The target was a histidine kinase from a Planctomycetota bacterium, possibly just one domain of it, and the binder was a nanobody. Every structure and binding effect described here was computed, not measured.

Target sequence: MIRVSHIIANRARPFILDATMSIAEASRFLRKHHVGGAPVTADGRLVGFCSERDIVYRLVGDGRDPDKTVVAEIMSTNVITASPGETALECEDKMREAHVRHLPILEDGEVVACISLRNVLKSELAEYKLEVDCLTDYIRGA

Starting nanobody: EVQLVESGGGVVQPGGSLRLSCVASRIISRLGSMAWYRQTPGNQRDWLATITENDRTIYADSVKGRFTVSRDNAKNTVYLQMNSLRPEDTALYYCRDLELNYWGQGTLVTVSS

Co-folded model of the target and the binder:
């Protein structure tokens, strides 16, 4: 059973937005780091999550000025999170039920990583491949 | 349907204080994320502060330290406590439900010169 701690073991600092950042700045940040969304903090604490979808629906779709709108105005605030001790399967279930593709990881109230549905599925596939390889070796060794 | 009604606006001297209230309709028993804005004639509404459903608060730099947003979920009410008021704080003040994108009608604050 793969745990979140294994998925994030070698990761650098998470890409995090500040809640008072303009959407123009936030959009450049997402582009620079090739991410579809990021956790949002204020005073070091998680306050939301801002995605490309939020920008399309709540900024562009509402005709707002990206230079005069801050992340705190359009971010999602009911953010589903996980801890390093949870399993990949539990995280997949959380993301499926909440209809989100990203999951901030909290440890002691601090965002330590952000994982994607792709990260989780890739880790599960790698685990199943190892299990199949072990079974194959066992049968041949018998 | 959510309706938002602001109140508590009025005339106050520079350096004074005022508390605005925003009452949400009782059809919804739980407030989500709420924000305060203000508007001067000929300008767009400026964001001032947000309070999330988990009571985290975020402030624009122009009001940080002078304004405080809070809420009372039992009364479906959000407050904006405004201290150390200045003439440039004169504006029409709006509350907004960030998820439903509903606005109140506004309450006027005048800081007299």
């Amino acid at each position: 059973m793969i745990r979140v701690s294994h998925i994030i073991a070698n990761r650098a600092r998470p890409f995090i937005l500040d809640a008072t950042m303009s959407i123009a700045e936030a959009s450049r940040f997402l582009r620079k780091h090739h991410v579809g969304g990021a956790p949002v903090t204020a005073d070091g604490r998680l306050v939301g999550f801002c995605s490309e979808r939020d920008i399309v629906y709540r900024l562009v779709g509402d005709g707002r000025d990206p230079d005069k709108t801050v992340v705190a105005e359009i971010m999602s605030t009911n953010v589903i999170t996980a801890s390093p001790g949870e399993t990949a399967l539990e995280c997949e279930d959380k993301m499926r039920e909440a209809h989100v593709r990203h999951l901030p990881i909290l440890e002691d109230g601090e965002v330590v990583a952000c994982i994607s549905l792709r990260n989780v599925l890739k880790s599960e596939l790698a685990e199943y491949k190892l299990e199949v390889d072990c079974l194959t070796d066992y049968i041949r060794g018998a | 349907e959510v309706q938002l009604v602001e109140s508590g606006g009025g005339v106050v001297q520079p350096g004074g204080s005022l508390r605005l209230s925003c009452v949400a309709s009782r059809i919804i028993s739980r407030l989500g994320s709420m924000a305060w804005y203000r508007q001067t004639p000929g300008n767009q509404r400026d964001w001032l502060a947000t309070i999330t459903e988990n009571d985290r608060t975020i402030y624009a730099d122009s009001v940080k330290g002078r304004f405080t947003v809070s809420r009372d979920n039992a009364k479906n009410t959000v407050y904006l406590q405004m201290n150390s008021l200045r003439p440039e704080d004169t504006a029409l003040y709006y509350c907004r439900d960030l998820e439903l994108n509903y606005w109140g009608q506004g309450t006027l604050v005048t800081v007299s010169s």

Numbering runs sequentially along each chain, without an antibody scheme. The starting design leaned on both its framework and its loops. Framework W47 lay against target T20, V70, A72 and E73, while binder Y37 hydrogen-bonded to target E73 and binder K64 formed a salt bridge with target D43. In CDR2, I58 rested on target A19, A42, V47 and A72, and binder S33, T52 and E53 met the target around T77 and N78. Binder R56 and R96 sat near target R45 and R64, respectively.

Every swap below was in the nanobody, and each mutant was built from and compared with the incumbent, the best design up to that point.

The first mutant carried E53P in CDR2, where the glutamate had touched target N78 and hydrogen-bonded to its backbone. In this variant, the predicted interaction with the target was strengthened, and it became the incumbent. The proline only grazed target T77, so the contacts did not explain the gain; its rigid ring may have steadied the loop.

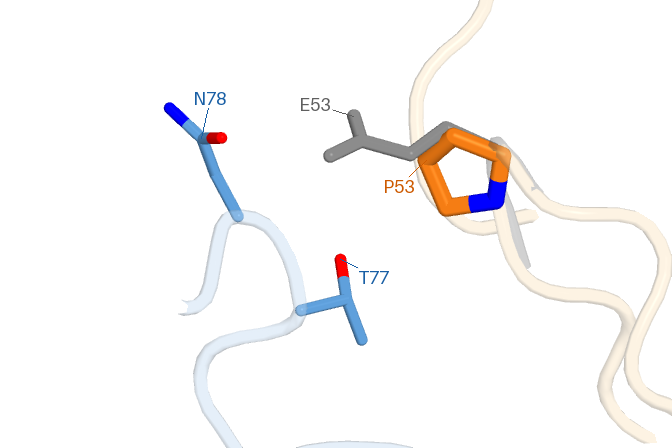
E53P beside target T77 and N78, with the old side chain in gray, the new one in orange and target residues in blue. In every panel, a dashed line is a polar contact in that particular model; the text goes by what most predictions agree on, which may be fewer bonds.

G32N replaced a CDR1 glycine that had no lasting contact with the target. Following this swap, the modelled complex was about equally stable, and the incumbent stayed. The asparagine found no partner either. A salt bridge appeared elsewhere, between binder E99 and target R58, without a net benefit.

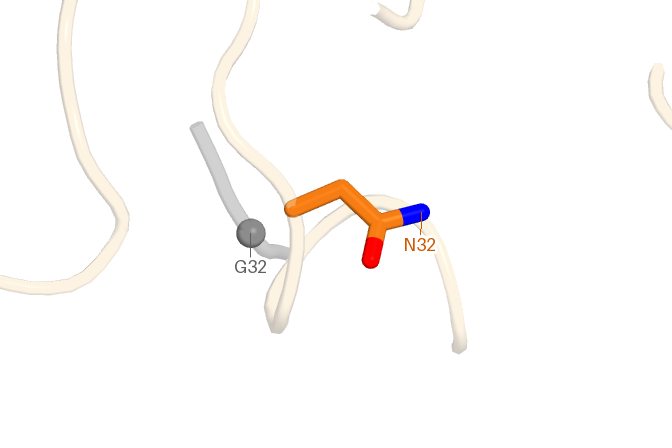
G32N, with no target residue near enough to draw.

R56L and I58V came together in CDR2. The arginine had lain on target V47 near the like-charged R45, and the isoleucine on target A19, V47 and A72. Predicted binding strength was higher than for the incumbent, and both swaps were kept. L56 held on to target V47, V58 added target A42, and the binder's T57 backbone gained a hydrogen bond to target R45. Relief of charge repulsion and a closer fit on the nonpolar patch were both plausible, but could not be separated.

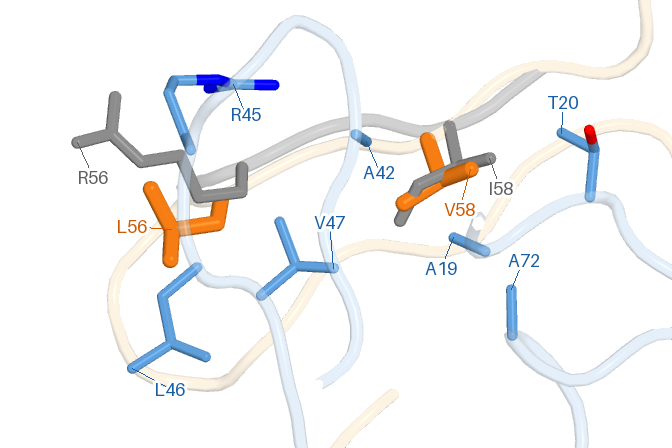
R56L and I58V among target A19, A42, R45, V47 and A72.

In CDR3, L98E and E99N replaced a leucine resting on target E73 and a glutamate brushing target T77. The computed interaction was weakened, so the pair was dropped. E98 made a backbone hydrogen bond to target R58, which N99 barely reached, but binder T50 lost its hydrogen bond to the backbone of target A72. E98 also still lay against target E73, and crowding two acids together may have been costly.

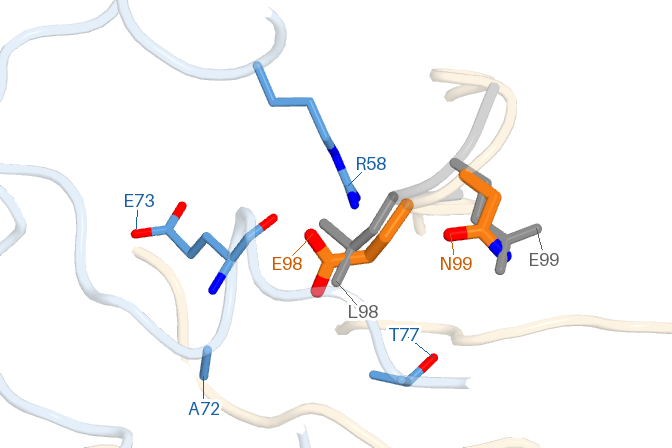
L98E and E99N near target R58, A72, E73 and T77.

V58Y and R96K changed the valine on the target's A19, A42, V47 and A72 patch and a CDR3 arginine that, in the incumbent, formed a salt bridge with target E73 while lying near target R64. Following these swaps, the complex was predicted to be far less stable. No reliable pose emerged, leaving no new contacts to read. Tyrosine was probably too bulky for the patch, though lysine may also have failed to reproduce arginine's pairing.

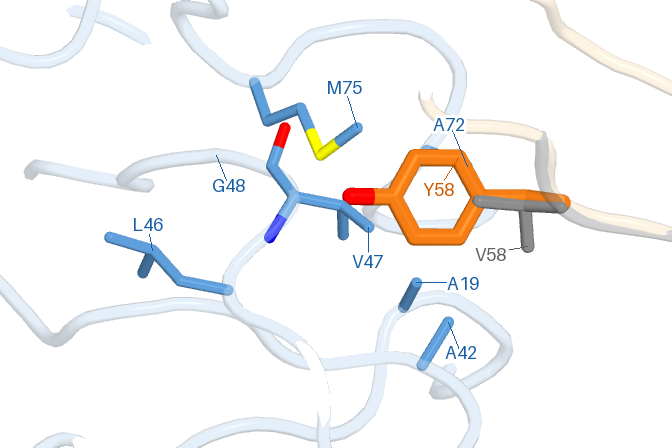
V58Y overlaid on the incumbent's pose, among target A19, A42, V47 and A72.

L56I and V58I exchanged the leucine on target V47 and the valine beside it for isoleucines. Modelled binding was weaker than for the incumbent. I56 touched target R45 as well as V47, and I58 kept the valine's partners, yet the hydrogen bonds from binder T50 and T57 both vanished. Earlier branching at 56 or extra bulk at 58 may have nudged CDR2 out of place, a reminder that shape can matter even among similar hydrophobic residues.

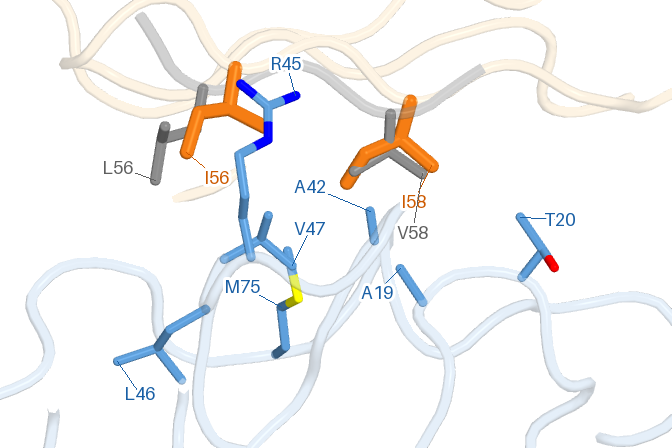
L56I and V58I near target A19, A42, R45 and V47.

P53F and V58Y put aromatic rings in place of the proline grazing target T77 and the valine on the nonpolar patch. In this mutant, the predicted interaction was greatly weakened. It could not be placed on the target with confidence. Sharing V58Y with the earlier such case strengthened the suspicion that the patch had no room for a ring, although that swap was never tested alone.

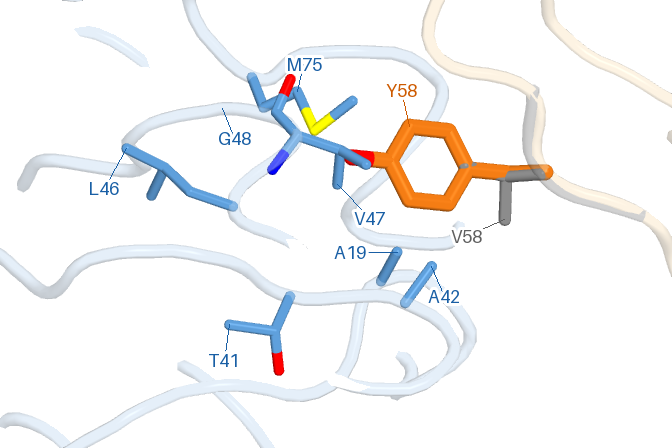
V58Y superimposed on the incumbent's pose, with target A19, A42, V47 and M75.

R96D and E99Y altered the CDR3 arginine paired with target E73 and the glutamate at the edge of target T77. Afterwards, the computed complex was much less stable. The modelling settled on no trustworthy arrangement. Aspartate might have suited target R64, but it would have traded attraction to target E73 for repulsion. The tyrosine's share was unknown.

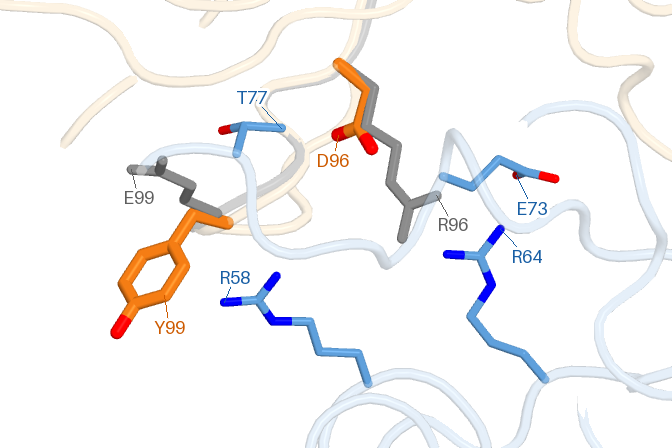
R96D and E99Y laid onto the incumbent's pose, near target R58, R64, E73 and T77.

Another mutant combined L56I, E99K, L100R and N101D. L56 had rested on target V47; in CDR3, E99 and N101 had just reached target T77 and D62, respectively, and L100 had no steady partner. Binding was expected to be far weaker than for the incumbent. I56 kept target V47, while K99 and R100 held nothing. D101 gained a salt bridge with target R64 but sat near the like-charged target D62. The binder's T50 and T57 hydrogen bonds disappeared, as in the previous L56I mutant, so a CDR2 shift may have compounded poorly placed charges.

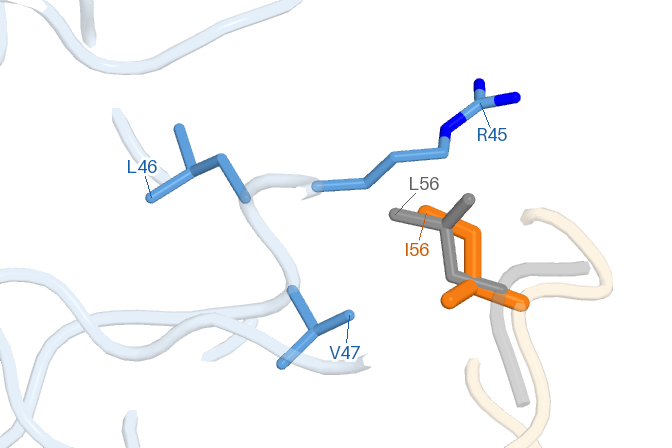
L56I beside target R45, L46 and V47.

S33E, T52D, L56H and L98R were tried together. S33 in CDR1 had hydrogen-bonded to target T77, T52 had leaned on that same threonine, and L56 and L98 had covered target V47 and E73. The predicted interaction was greatly weakened. No convincing pose was found. Two acids around target T77 could have repelled each other, and both leucine contacts were altered too, so no single cause stood out.

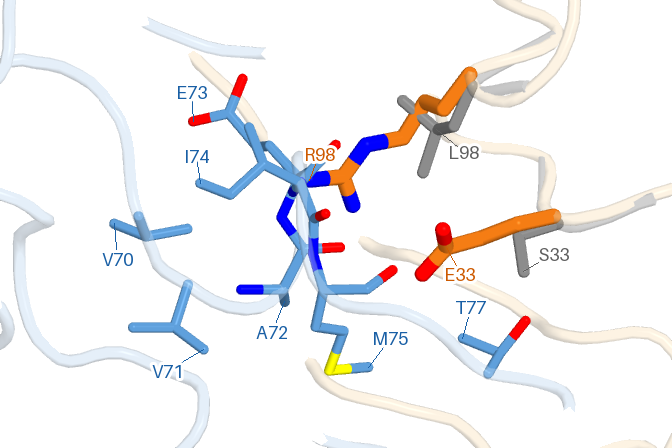
S33E and L98R overlaid on the incumbent's pose, near target A72, E73 and T77.

L98Y alone enlarged the residue lying on target E73. Following this swap, the modelled complex was less stable. The tyrosine touched target A72 and E73 and hydrogen-bonded to the A72 backbone; binder R96 gained a bond to the target E73 backbone, and binder S33 settled against target T77. However, binder T50 and T57 lost their hydrogen bonds, and V58 left target A72. The ring seemed to win its contacts by displacing better ones.

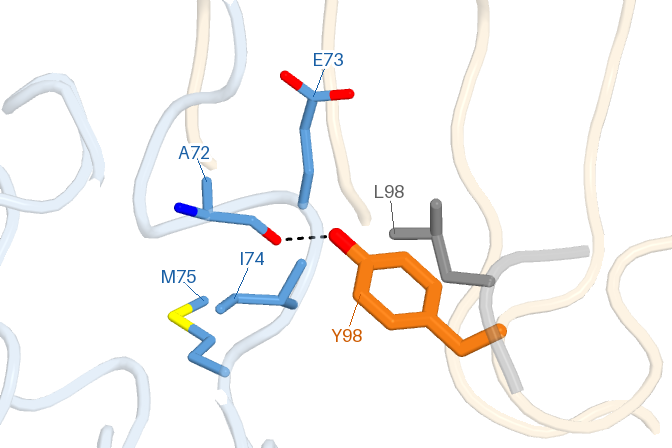
L98Y beside target A72, E73, I74 and M75.

S33E, T52D, T57P and V58A changed the residues meeting target T77, the threonine whose backbone bonded to target R45, and the valine on the nonpolar patch. Predicted binding strength fell far below the incumbent's. There was no dependable pose to inspect. The acidic pair was again suspect, but proline also lacks a backbone amide hydrogen, and alanine may have underfilled the patch.

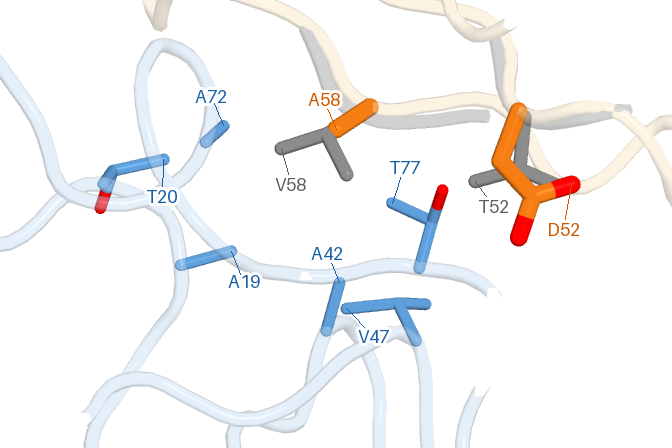
T52D and V58A laid onto the incumbent's pose, with target A19, A42, V47, A72 and T77.

L56F and R96D replaced the leucine on target V47 and the arginine paired with target E73. In this variant, the computed interaction was much weaker. Its placement was uncertain, as with the other R96D mutant, which fitted the idea that an acid was unwelcome near target E73. The phenylalanine could also have contributed.

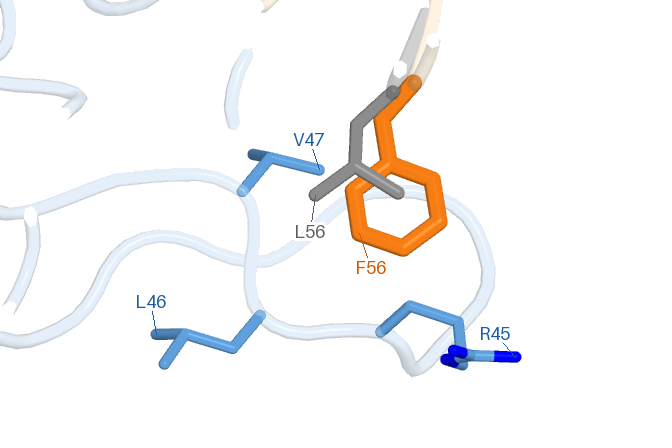
L56F near target R45, L46 and V47.

T52I and P53E changed neighbors that both touched target T77, the proline only lightly. Following these swaps, the complex was predicted to be about equally stable, and the incumbent stayed. I52 spanned target V47 and T77, E53 hydrogen-bonded to target T77, and binder L56 reached target R45. These gains apparently offset the loss of the binder's T50 and T57 hydrogen bonds, suggesting that neither bond was indispensable.

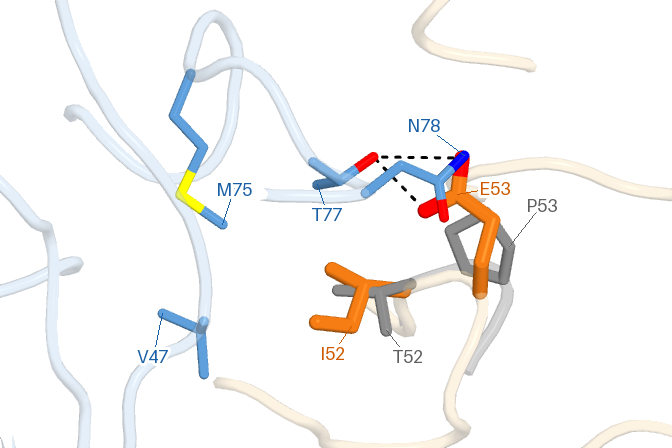
T52I and P53E among target V47, M75, T77 and N78.

L100R by itself changed a CDR3 leucine with no persistent target contact. Expected binding strength was roughly level with the incumbent's, and the mutant was not kept. The arginine also stayed clear of the target, making it an unlikely main cause of the earlier loss with L56I, E99K and N101D.

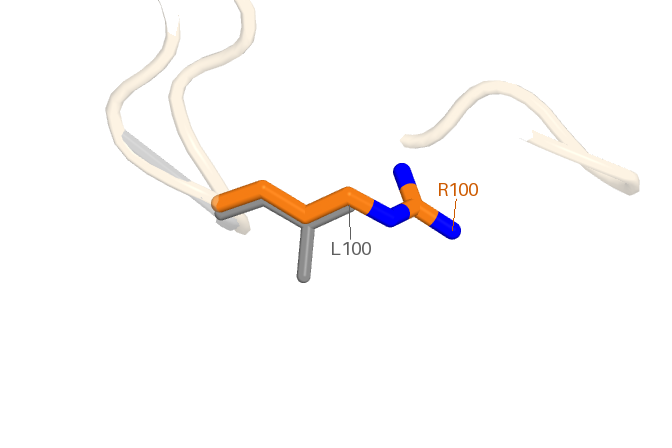
L100R, with no target residue within drawing range.

S33P, D55S, E99D and L100R spanned all three loops. S33 had hydrogen-bonded to target T77 and E99 had brushed it, while D55 and L100 had no steady partners. The predicted interaction was strengthened, and this mutant became the incumbent with all four swaps. P33 rested against target T77, D99 formed a salt bridge with target R58, and S55 and R100 remained uninvolved. The proline's fit and the charge pair were plausible contributors, but neither was isolated, and a similar bridge in the G32N mutant had brought no gain.

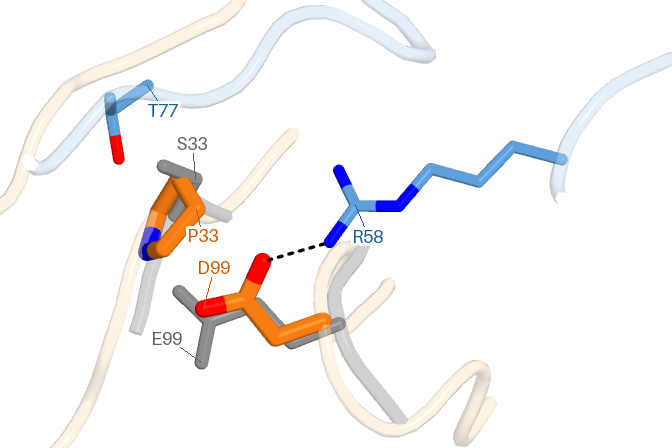
S33P and E99D with target R58 and T77.

T50Y replaced the CDR2 threonine that lay on target A72 and hydrogen-bonded to its backbone. Following this swap, the modelled complex was far less stable. No credible pose remained. Since other mutants had lost that hydrogen bond and still docked, the likelier problem was a large ring forced into a tight space.

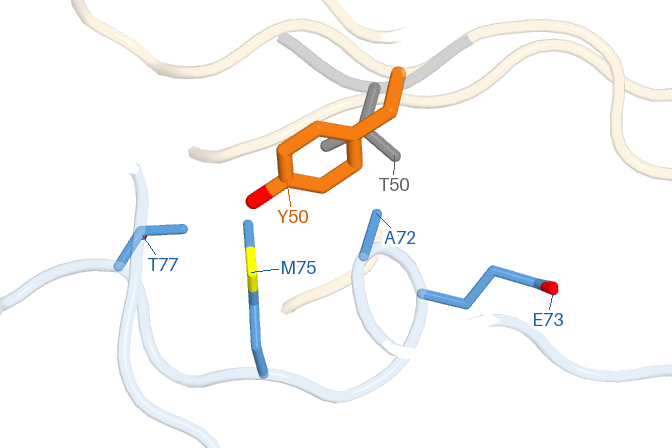
T50Y superimposed on the incumbent's pose, near target A72, E73, M75 and T77.

L56M, Y59W, L98F and N101D changed the leucines on target V47 and E73, a CDR2 tyrosine grazing target T20, and the asparagine grazing target D62. Predicted binding was far weaker than for the incumbent. M56 added target R45, W59 still barely met target T20, and F98 added target A72, while binder V58 lost target A42. D101 faced target D62, now with no compensating salt bridge. That repulsion and another ring at 98 were reasonable suspects.

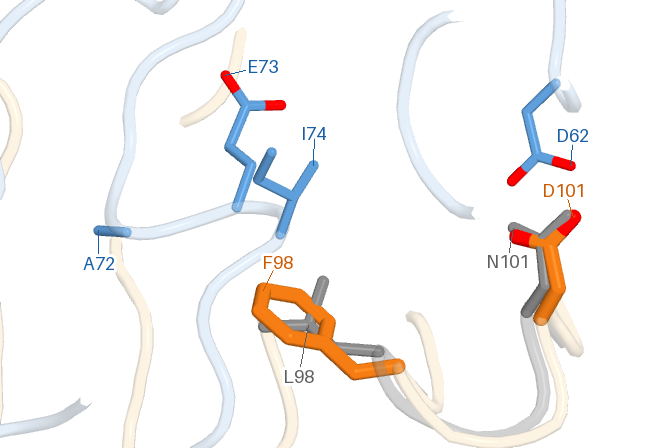
L98F and N101D near target D62, A72, E73 and I74.

The best design overall carried S33P, E53P, D55S, R56L, I58V, E99D and L100R. It was predicted to bind far better than the start, with a confidently modelled interface.

Final nanobody: EVQLVESGGGVVQPGGSLRLSCVASRIISRLGPMAWYRQTPGNQRDWLATITPNSLTVYADSVKGRFTVSRDNAKNTVYLQMNSLRPEDTALYYCRDLDRNYWGQGTLVTVSS

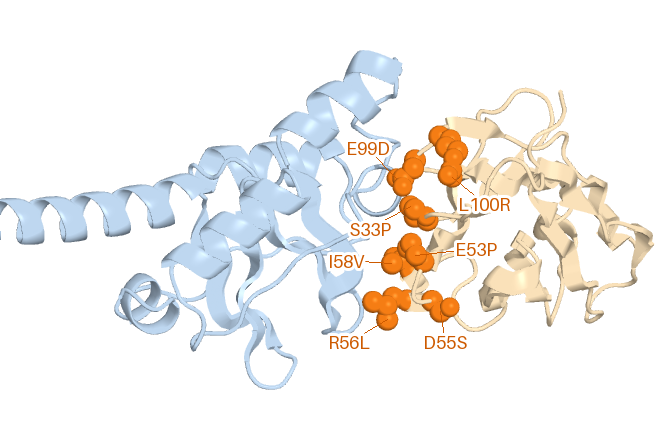
The final complex, with the target in pale blue, the binder in pale orange and side chains that differ from the start as orange spheres.

For this target, the predictions favored compact side chains on the nonpolar surface formed by its A19, A42, V47 and A72: leucine at binder 56, valine at 58, and a small hydrogen-bonding threonine at 50. Target T77 was well served by binder P33 and T52, with proline preferred at 53. Around target E73, the favored design kept binder Y37, L98 and R96, although the arginine's salt bridge was not seen in the final model. Binder D99 and K64 supplied opposite charges for target R58 and D43. Binder W47 covered target T20, V70, A72 and E73, but like Y37 and K64 it was never varied.

The predictions disfavored tyrosine at binder 50 and 98, each tested alone. On weaker evidence from combined swaps, they also argued against tyrosine at 58, isoleucine at 56, paired acids at 33 and 52, and acids at 96, 98 or 101, close to the target's own E73 and D62. Overall, they favored a close fit and well-placed charge over larger side chains that merely touched more of the target.